The target is a MerR family transcriptional regulator from Actinomycetes.

Target sequence: MPSATLNSDIDVRVKGEGGRVRIGEVARLSGLSVRQVRYYTDTGLLAADRLPNGYRDYAAGSAGRARRIHALFAVGLRLSDVRRLTPCIARDSTAMCPSARRALERQVEDLQRRIDRLKEAQEVILDRLEAR

Starting binder: ESFESALEKLLSGFLEKAKEFFKEHDPNDPNFDDQLDDFADDYWDEFFKEYGDLDDMHDLLMFFDALIKDIQENPEEYKELLLN

Co-folded model of the target and the binder:
Amino acid sequence: MPSATLNSDIDVRVKGEGGRVRIGEVARLSGLSVRQVRYYTDTGLLAADRLPNGYRDYAAGSAGRARRIHALFAVGLRLSDVRRLTPCIARDSTAMCPSARRALERQVEDLQRRIDRLKEAQEVILDRLEAR
Amino acid sequence: ESFESALEKLLSGFLEKAKEFFKEHDPNDPNFDDQLDDFADDYWDEFFKEYGDLDDMHDLLMFFDALIKDIQENPEEYKELLLN
């Protein structure tokens, strides 16, 4: 039996029932795969209600929250990091919570250190290629 | 268990089970991509039940999704690889 992989056109046509949406619509609106949205749901990062038929029902705004979750992973945060930020992610607010800001600031510093090391490695290679 | 070991188990395990999928489904079927997505979802769900708390699980999912997309873009290549 197919699960949340039903035709996205079908999911779009049912999205407005009760002001809630299904996983296919969340995935479409967020630009993520259904598997990614389900992963966020199963790990507790994205809230959903489980319906009696086994499908999941998401609040309006869930696509925006899924996109924010994805963005945190995309910059290199781990599941444990993202879990600690769950309260911030659940809010429908443009303001960034202090814990999310701190985590992102530290990640920027870590990324800069990695960039610097990669630049050093690049220079070593270039020097070797120029050596005679 | 290292990330590389888990990734190999995920991808190689999927491809092994996909042999039966390709015996039962035609890449030229207009529904092939949806059929593959459903099959992949079932496999992922079983993998997640066993490994779902790994800190690097999101990265494993990204590689898995990339494999599925590559199969959808090159289905006859994968059919030949897996069945021959």

However plausible they look, the structures and binding effects below are computed predictions, not measurements.

Is the M62→Q variant a stronger binder?

Prediction: No, it's a weaker binder. In the starting design, our first baseline, M62 sits in binder helix 3 and rests against the target's Q36 and H70. Glutamine is about as long but ends in a polar amide, which may suit this spot less well than a greasy methionine. The variant has no reliable pose to check that against.

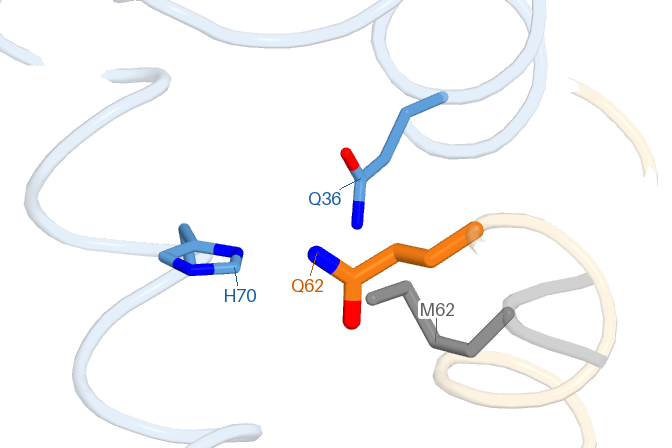
M62→Q near target Q36 and H70, with the old side chain in gray, the new one in orange and target residues in blue. Throughout, dashed lines are the polar contacts of just the one model drawn; the text counts only contacts that most of the models share.

Does D45→Y/L61→S leave the binder's affinity intact?

Prediction: No, affinity drops sharply. D45, in binder helix 2, forms a salt bridge with target R38, while L61 in helix 3 lies against target R35, Q36 and Y39. Tyrosine removes the charge and serine gives up most of the hydrophobic surface. Either could explain why no convincing complex emerges.

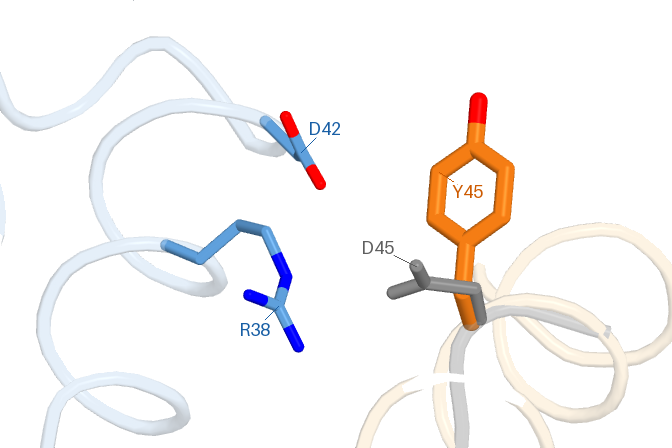
D45→Y beside target R38 and D42, with the variant overlaid on the baseline pose.

Is the D41→N variant an improvement on the baseline?

Prediction: No, roughly equal. D41, in binder helix 2, makes salt bridges to the target's R35 and R38. Asparagine gives those up but hydrogen-bonds to R35, so a neutral polar group seems to be enough here.

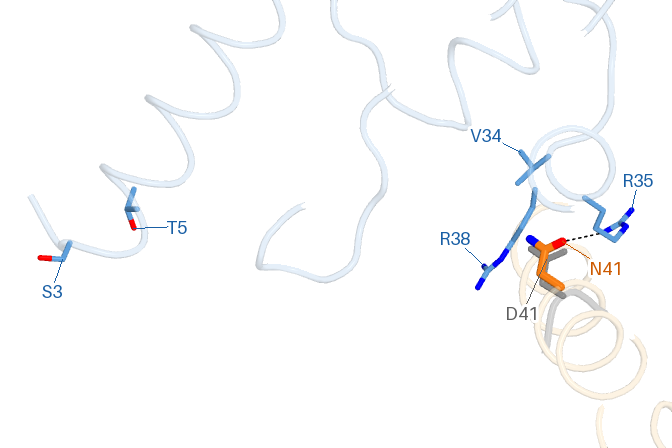
D41→N with nearby target residues, including R35 and R38.

Does D41→R cost us anything in binding to the target?

Prediction: Yes, a great deal of binding is lost, and the pose becomes uncertain. Since asparagine is tolerated, losing the negative charge is unlikely to be the whole story. More probably, a long, positive side chain is crowded and repelled by the target's R35 and R38.

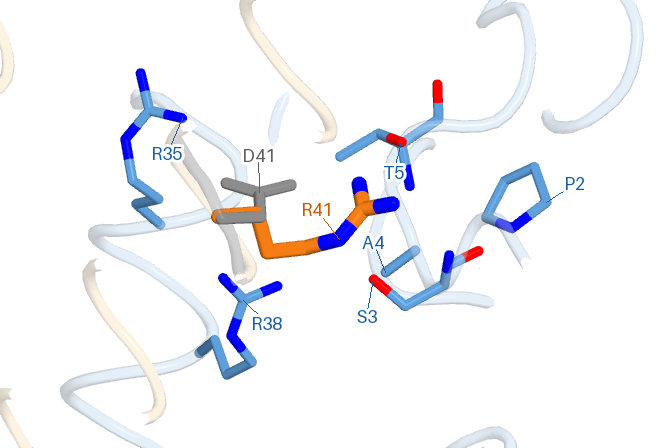
D41→R near target R35 and R38, with the variant overlaid on the baseline pose.

Does W44→F make a stronger binder?

Prediction: No, it binds about as well. The smaller ring leans on target R35 from binder helix 2, as the tryptophan does, so either aromatic appears to serve. Elsewhere, binder D41 loses its salt bridge to target R38 and binder M62 slips off target Q36, at no evident cost.

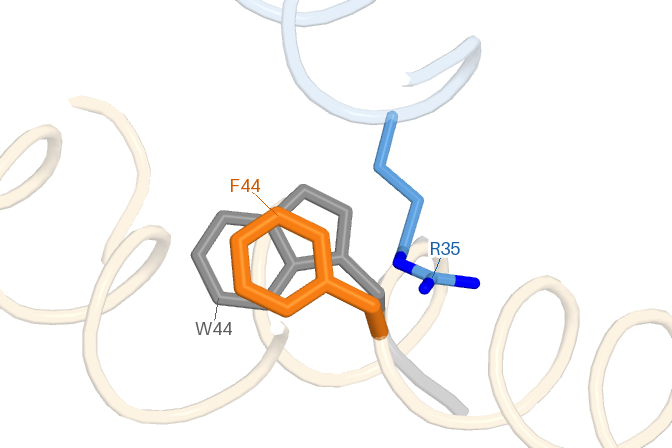
W44→F next to target R35.

Does affinity stay intact with D65→N/I68→F?

Prediction: Yes, affinity is intact. D65, in binder helix 3, hydrogen-bonds to target S33 and forms a salt bridge with target R35. Asparagine keeps the hydrogen bond and rests against R35 without the charge pairing. Binder I68 only grazes that arginine, whereas F68 settles against it and binder W44 loses contact. These gains and losses may cancel.

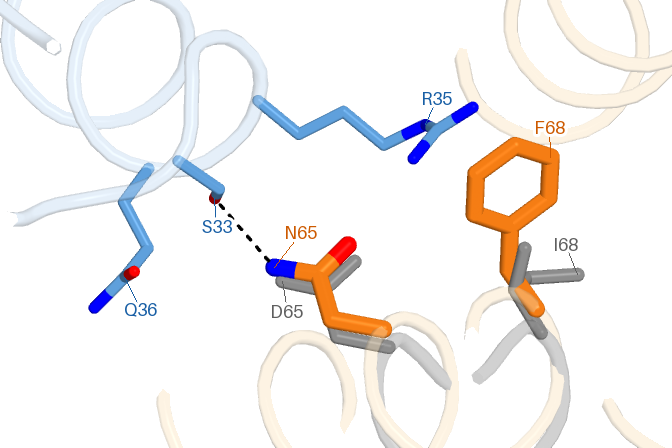
D65→N/I68→F with target S33, R35 and Q36.

Would D37→N/D65→F improve on the baseline?

Prediction: No, a big step backward, with no dependable pose. Binder D37, in helix 2, and D65 both form salt bridges with target R35, and this variant neutralizes both. Position 65 has already managed without its charge, but a phenyl ring also cannot hydrogen-bond to target S33. That loss, the added bulk or the change at 37 could be responsible.

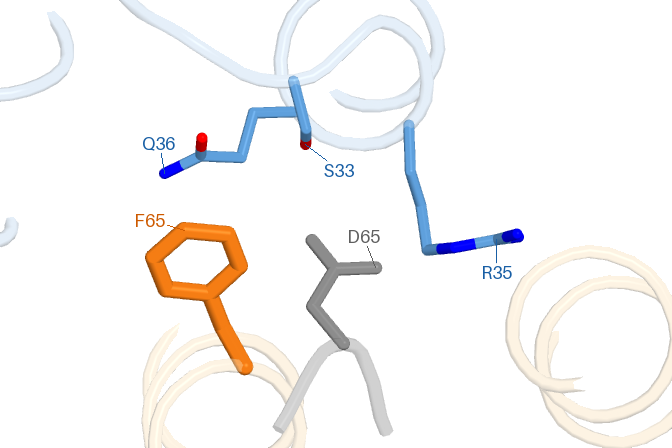
D65→F with target S33, R35 and Q36.

Is there a binding cost to L54→A?

Prediction: No cost; binding holds. L54, in the binder loop between helices 2 and 3, merely brushes target L79, and alanine makes no lasting contact. The leucine apparently contributes little to the interface.

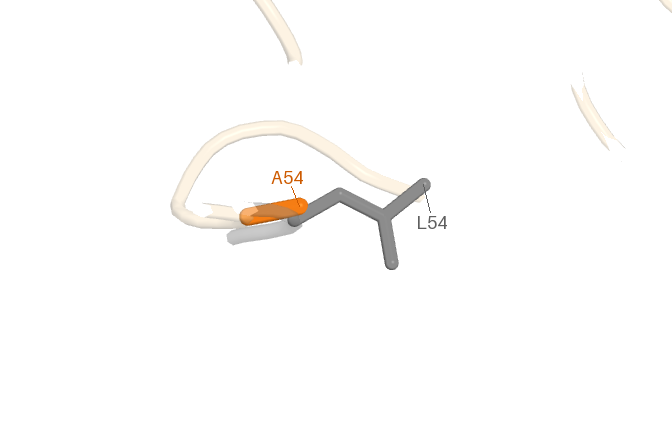
L54→A, with the old binder overlaid on the new pose and no target residue near enough to show.

Is the F48→L/M57→S variant a stronger binder?

Prediction: Yes, stronger. F48, in binder helix 2, covers target Y39, D42 and T43, while leucine reaches only Y39 and D42. In helix 3, serine keeps methionine's contact with Y39 and adds a hydrogen bond to it. Binder H58 also gains a hydrogen bond to Y39 involving the backbone, though binder D41 loses its salt bridge to target R38.

The extra bonding around Y39 is a plausible source of the gain, but neither mutation is tested alone. This variant becomes the baseline.

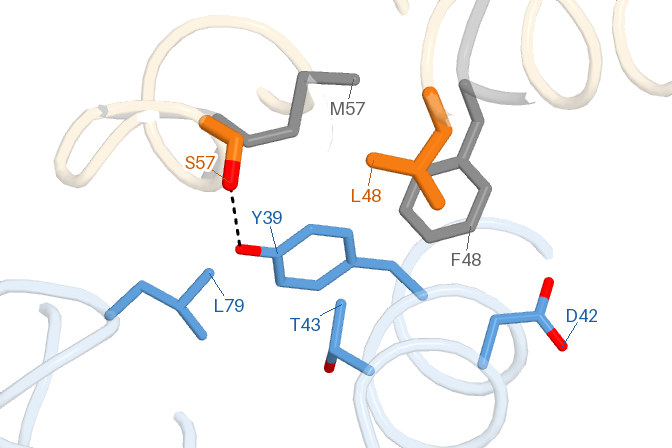
F48→L/M57→S with target Y39, D42, T43 and L79.

Does D45→W/D55→Y leave affinity intact?

Prediction: No, affinity falls steeply. Binder D45 pairs with target R38, although it also lies near the like charge of target D42. D55, in the binder loop, tucks against target R78, makes a backbone-to-backbone hydrogen bond with L79, and hydrogen-bonds to S80, including its backbone. Large aromatics probably fit poorly in place of these compact acids, but without a trustworthy pose the blame cannot be divided.

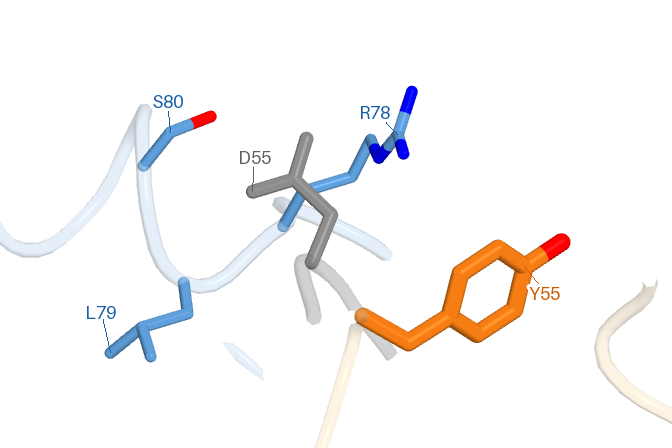
D55→Y beside target R78, L79 and S80.

Is D55→W/L61→Y an improvement on the baseline?

Prediction: No, a long step backward, and the placement of the binder is unclear. Tryptophan cannot reproduce an aspartate's hydrogen bonding at target S80. Tyrosine, meanwhile, may be too large for the space binder L61 fills among target R35, Q36 and Y39. One or both could be at fault.

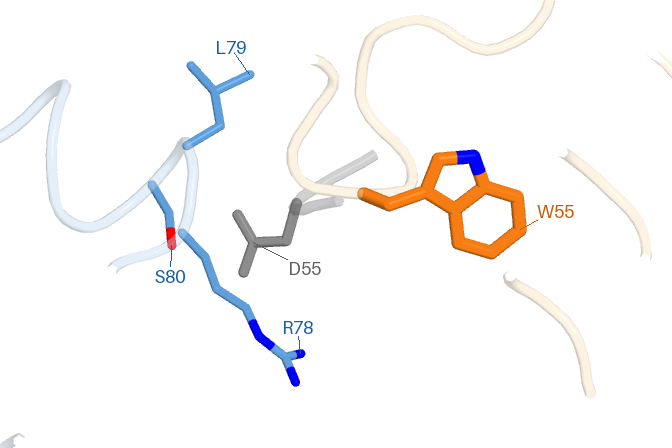
D55→W beside target R78, L79 and S80, with the variant overlaid on the baseline pose.

Does D53→Q cost us any binding?

Prediction: No, it gains binding. D53, in the binder loop, forms a salt bridge with target R83, and glutamine replaces it with a hydrogen bond. Binder D41 also recovers its salt bridge to target R38. The longer, neutral side chain may meet R83 more comfortably or ease repulsion in an acidic loop, though the contacts alone don't settle this. Q53 joins the baseline.

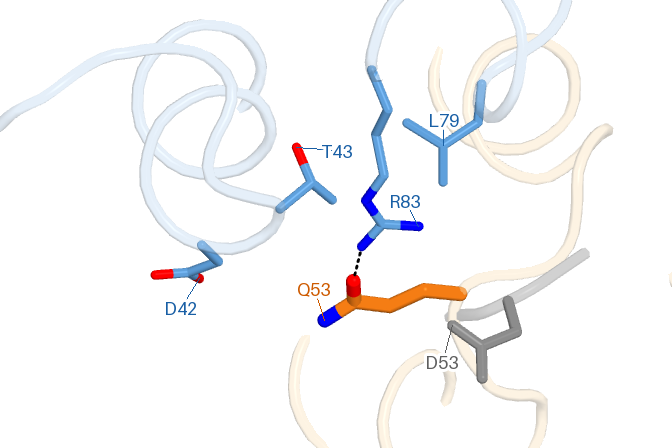
D53→Q with target R83, L79, D42 and T43.

Does F64→Q/D65→T give a stronger binder?

Prediction: No, a much weaker one. In the baseline, binder F64 in helix 3 presses against target R35, while D65 bonds to both R35 and S33. Both replacements only skim R35, and the S33 hydrogen bond disappears. New contacts from binder L48 to target D42, and from binder D55 to the backbone of target L79, do not make up for it. Loosening the hold around R35 is the likely cause.

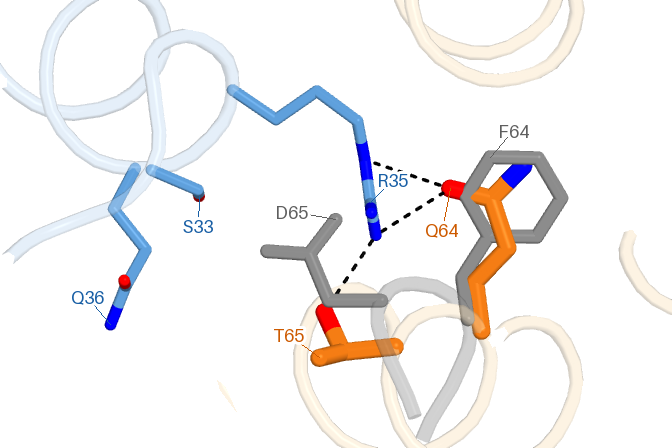
F64→Q/D65→T with target S33, R35 and Q36.

Does affinity survive D55→Y/F64→E?

Prediction: No, it drops heavily, and no credible pose is found. Glutamate might seem a natural partner for target R35, but it removes the binder ring that lies against that arginine. Tyrosine again replaces the aspartate that grips the target's R78 to S80 stretch. Both positions have featured in other large losses, so neither can be singled out.

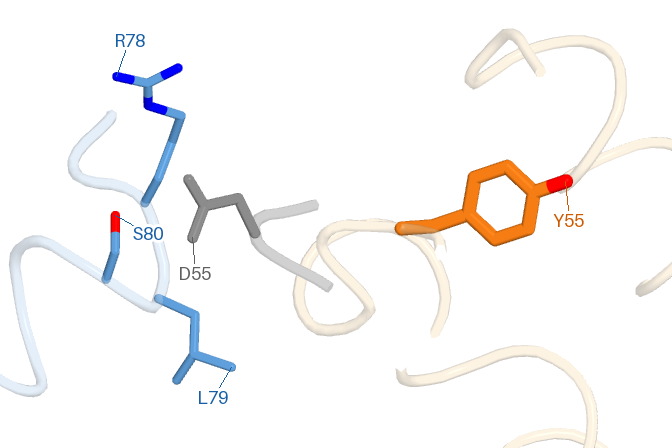
D55→Y beside target R78, L79 and S80, with the variant overlaid on the baseline pose.

Does D41→N/L48→F improve on the baseline?

Prediction: Yes, an improvement. By this point binder L48 has no consistent contact with the target, and restoring phenylalanine covers target Y39, D42 and T43 again. Binder N41 trades the salt bridges to target R35 and R38 for a hydrogen bond and close contact with R35.

D41→N alone made little difference in the starting design, which points toward the ring, although the background has since changed. Both mutations enter the baseline.

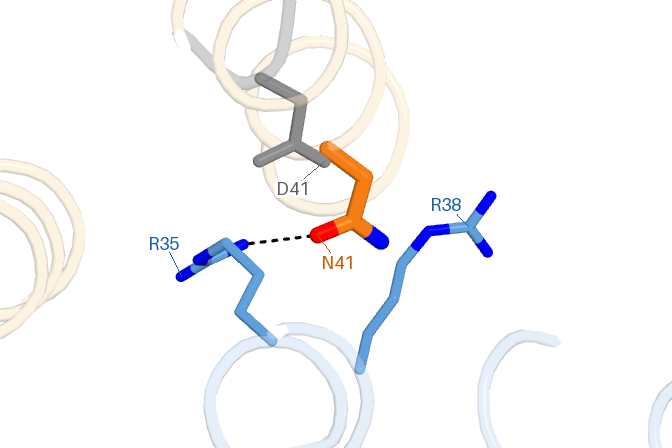
D41→N with target R35 and R38.

Does Y78→W/L82→V cost us anything in binding?

Prediction: No cost; binding holds. Both positions lie in binder helix 4 and make no sustained contact with the target before or after, which probably explains the indifference. The baseline stays as it is.

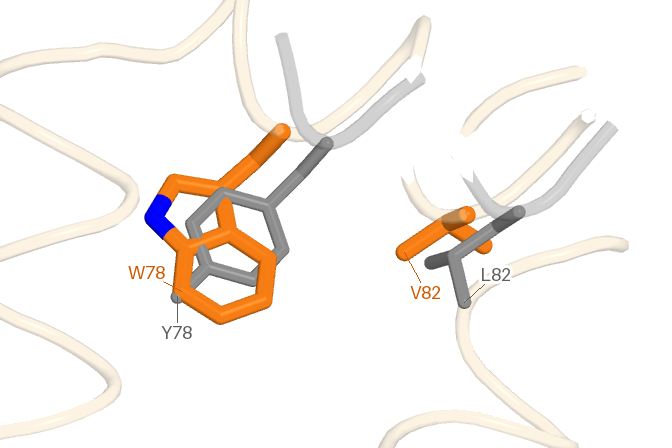
Y78→W/L82→V, with no target residue near enough to show.

The best design overall carries D41→N/D53→Q/M57→S, with F48 back in its original place. It has a confidently modelled interface and is predicted to bind far better than the starting design.

Final binder: ESFESALEKLLSGFLEKAKEFFKEHDPNDPNFDDQLDDFANDYWDEFFKEYGQLDDSHDLLMFFDALIKDIQENPEEYKELLLN

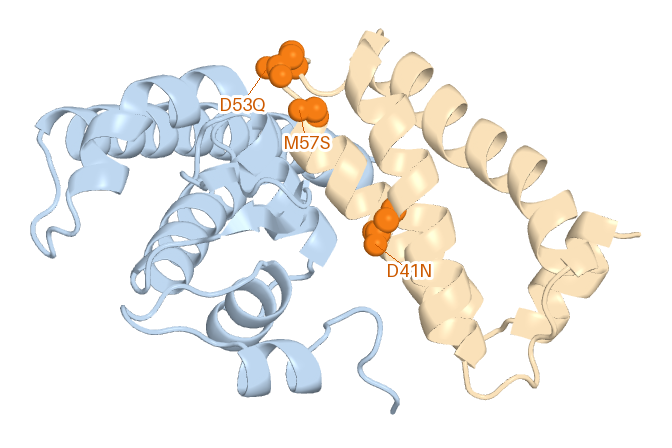
The final complex, with the target in pale blue, the binder in pale orange and side chains that differ from the start as orange spheres.

So what does this target want? The predictions favor surrounding its R35 with both polar and hydrophobic partners. On the binder, that means aspartate at 37, asparagine or aspartate at 41, an aromatic at 44, leucine at 61 and phenylalanine at 64. Position 65 suits aspartate, or asparagine alongside F68, to hydrogen-bond with target S33. Next door, binder D45 pairs with target R38.

Around target Y39, the favored binder residues are a phenylalanine at 48, a small hydrogen-bonding serine at 57, and H58, which also reaches target Y40 and F73 but was never varied. Methionine is preferred to glutamine at binder 62, by target Q36. In the binder loop, the predictions favor a compact aspartate at 55 for the target's R78 to S80 stretch and glutamine at 53 for target R83, so not every arginine needs an acid.

They disfavor arginine at binder 41, bulky aromatics at 45, 55 or 65, swapping L61 for serine or tyrosine, and polar replacements for F64. Apart from the arginine, these warnings come from paired mutations, so each is less certain on its own.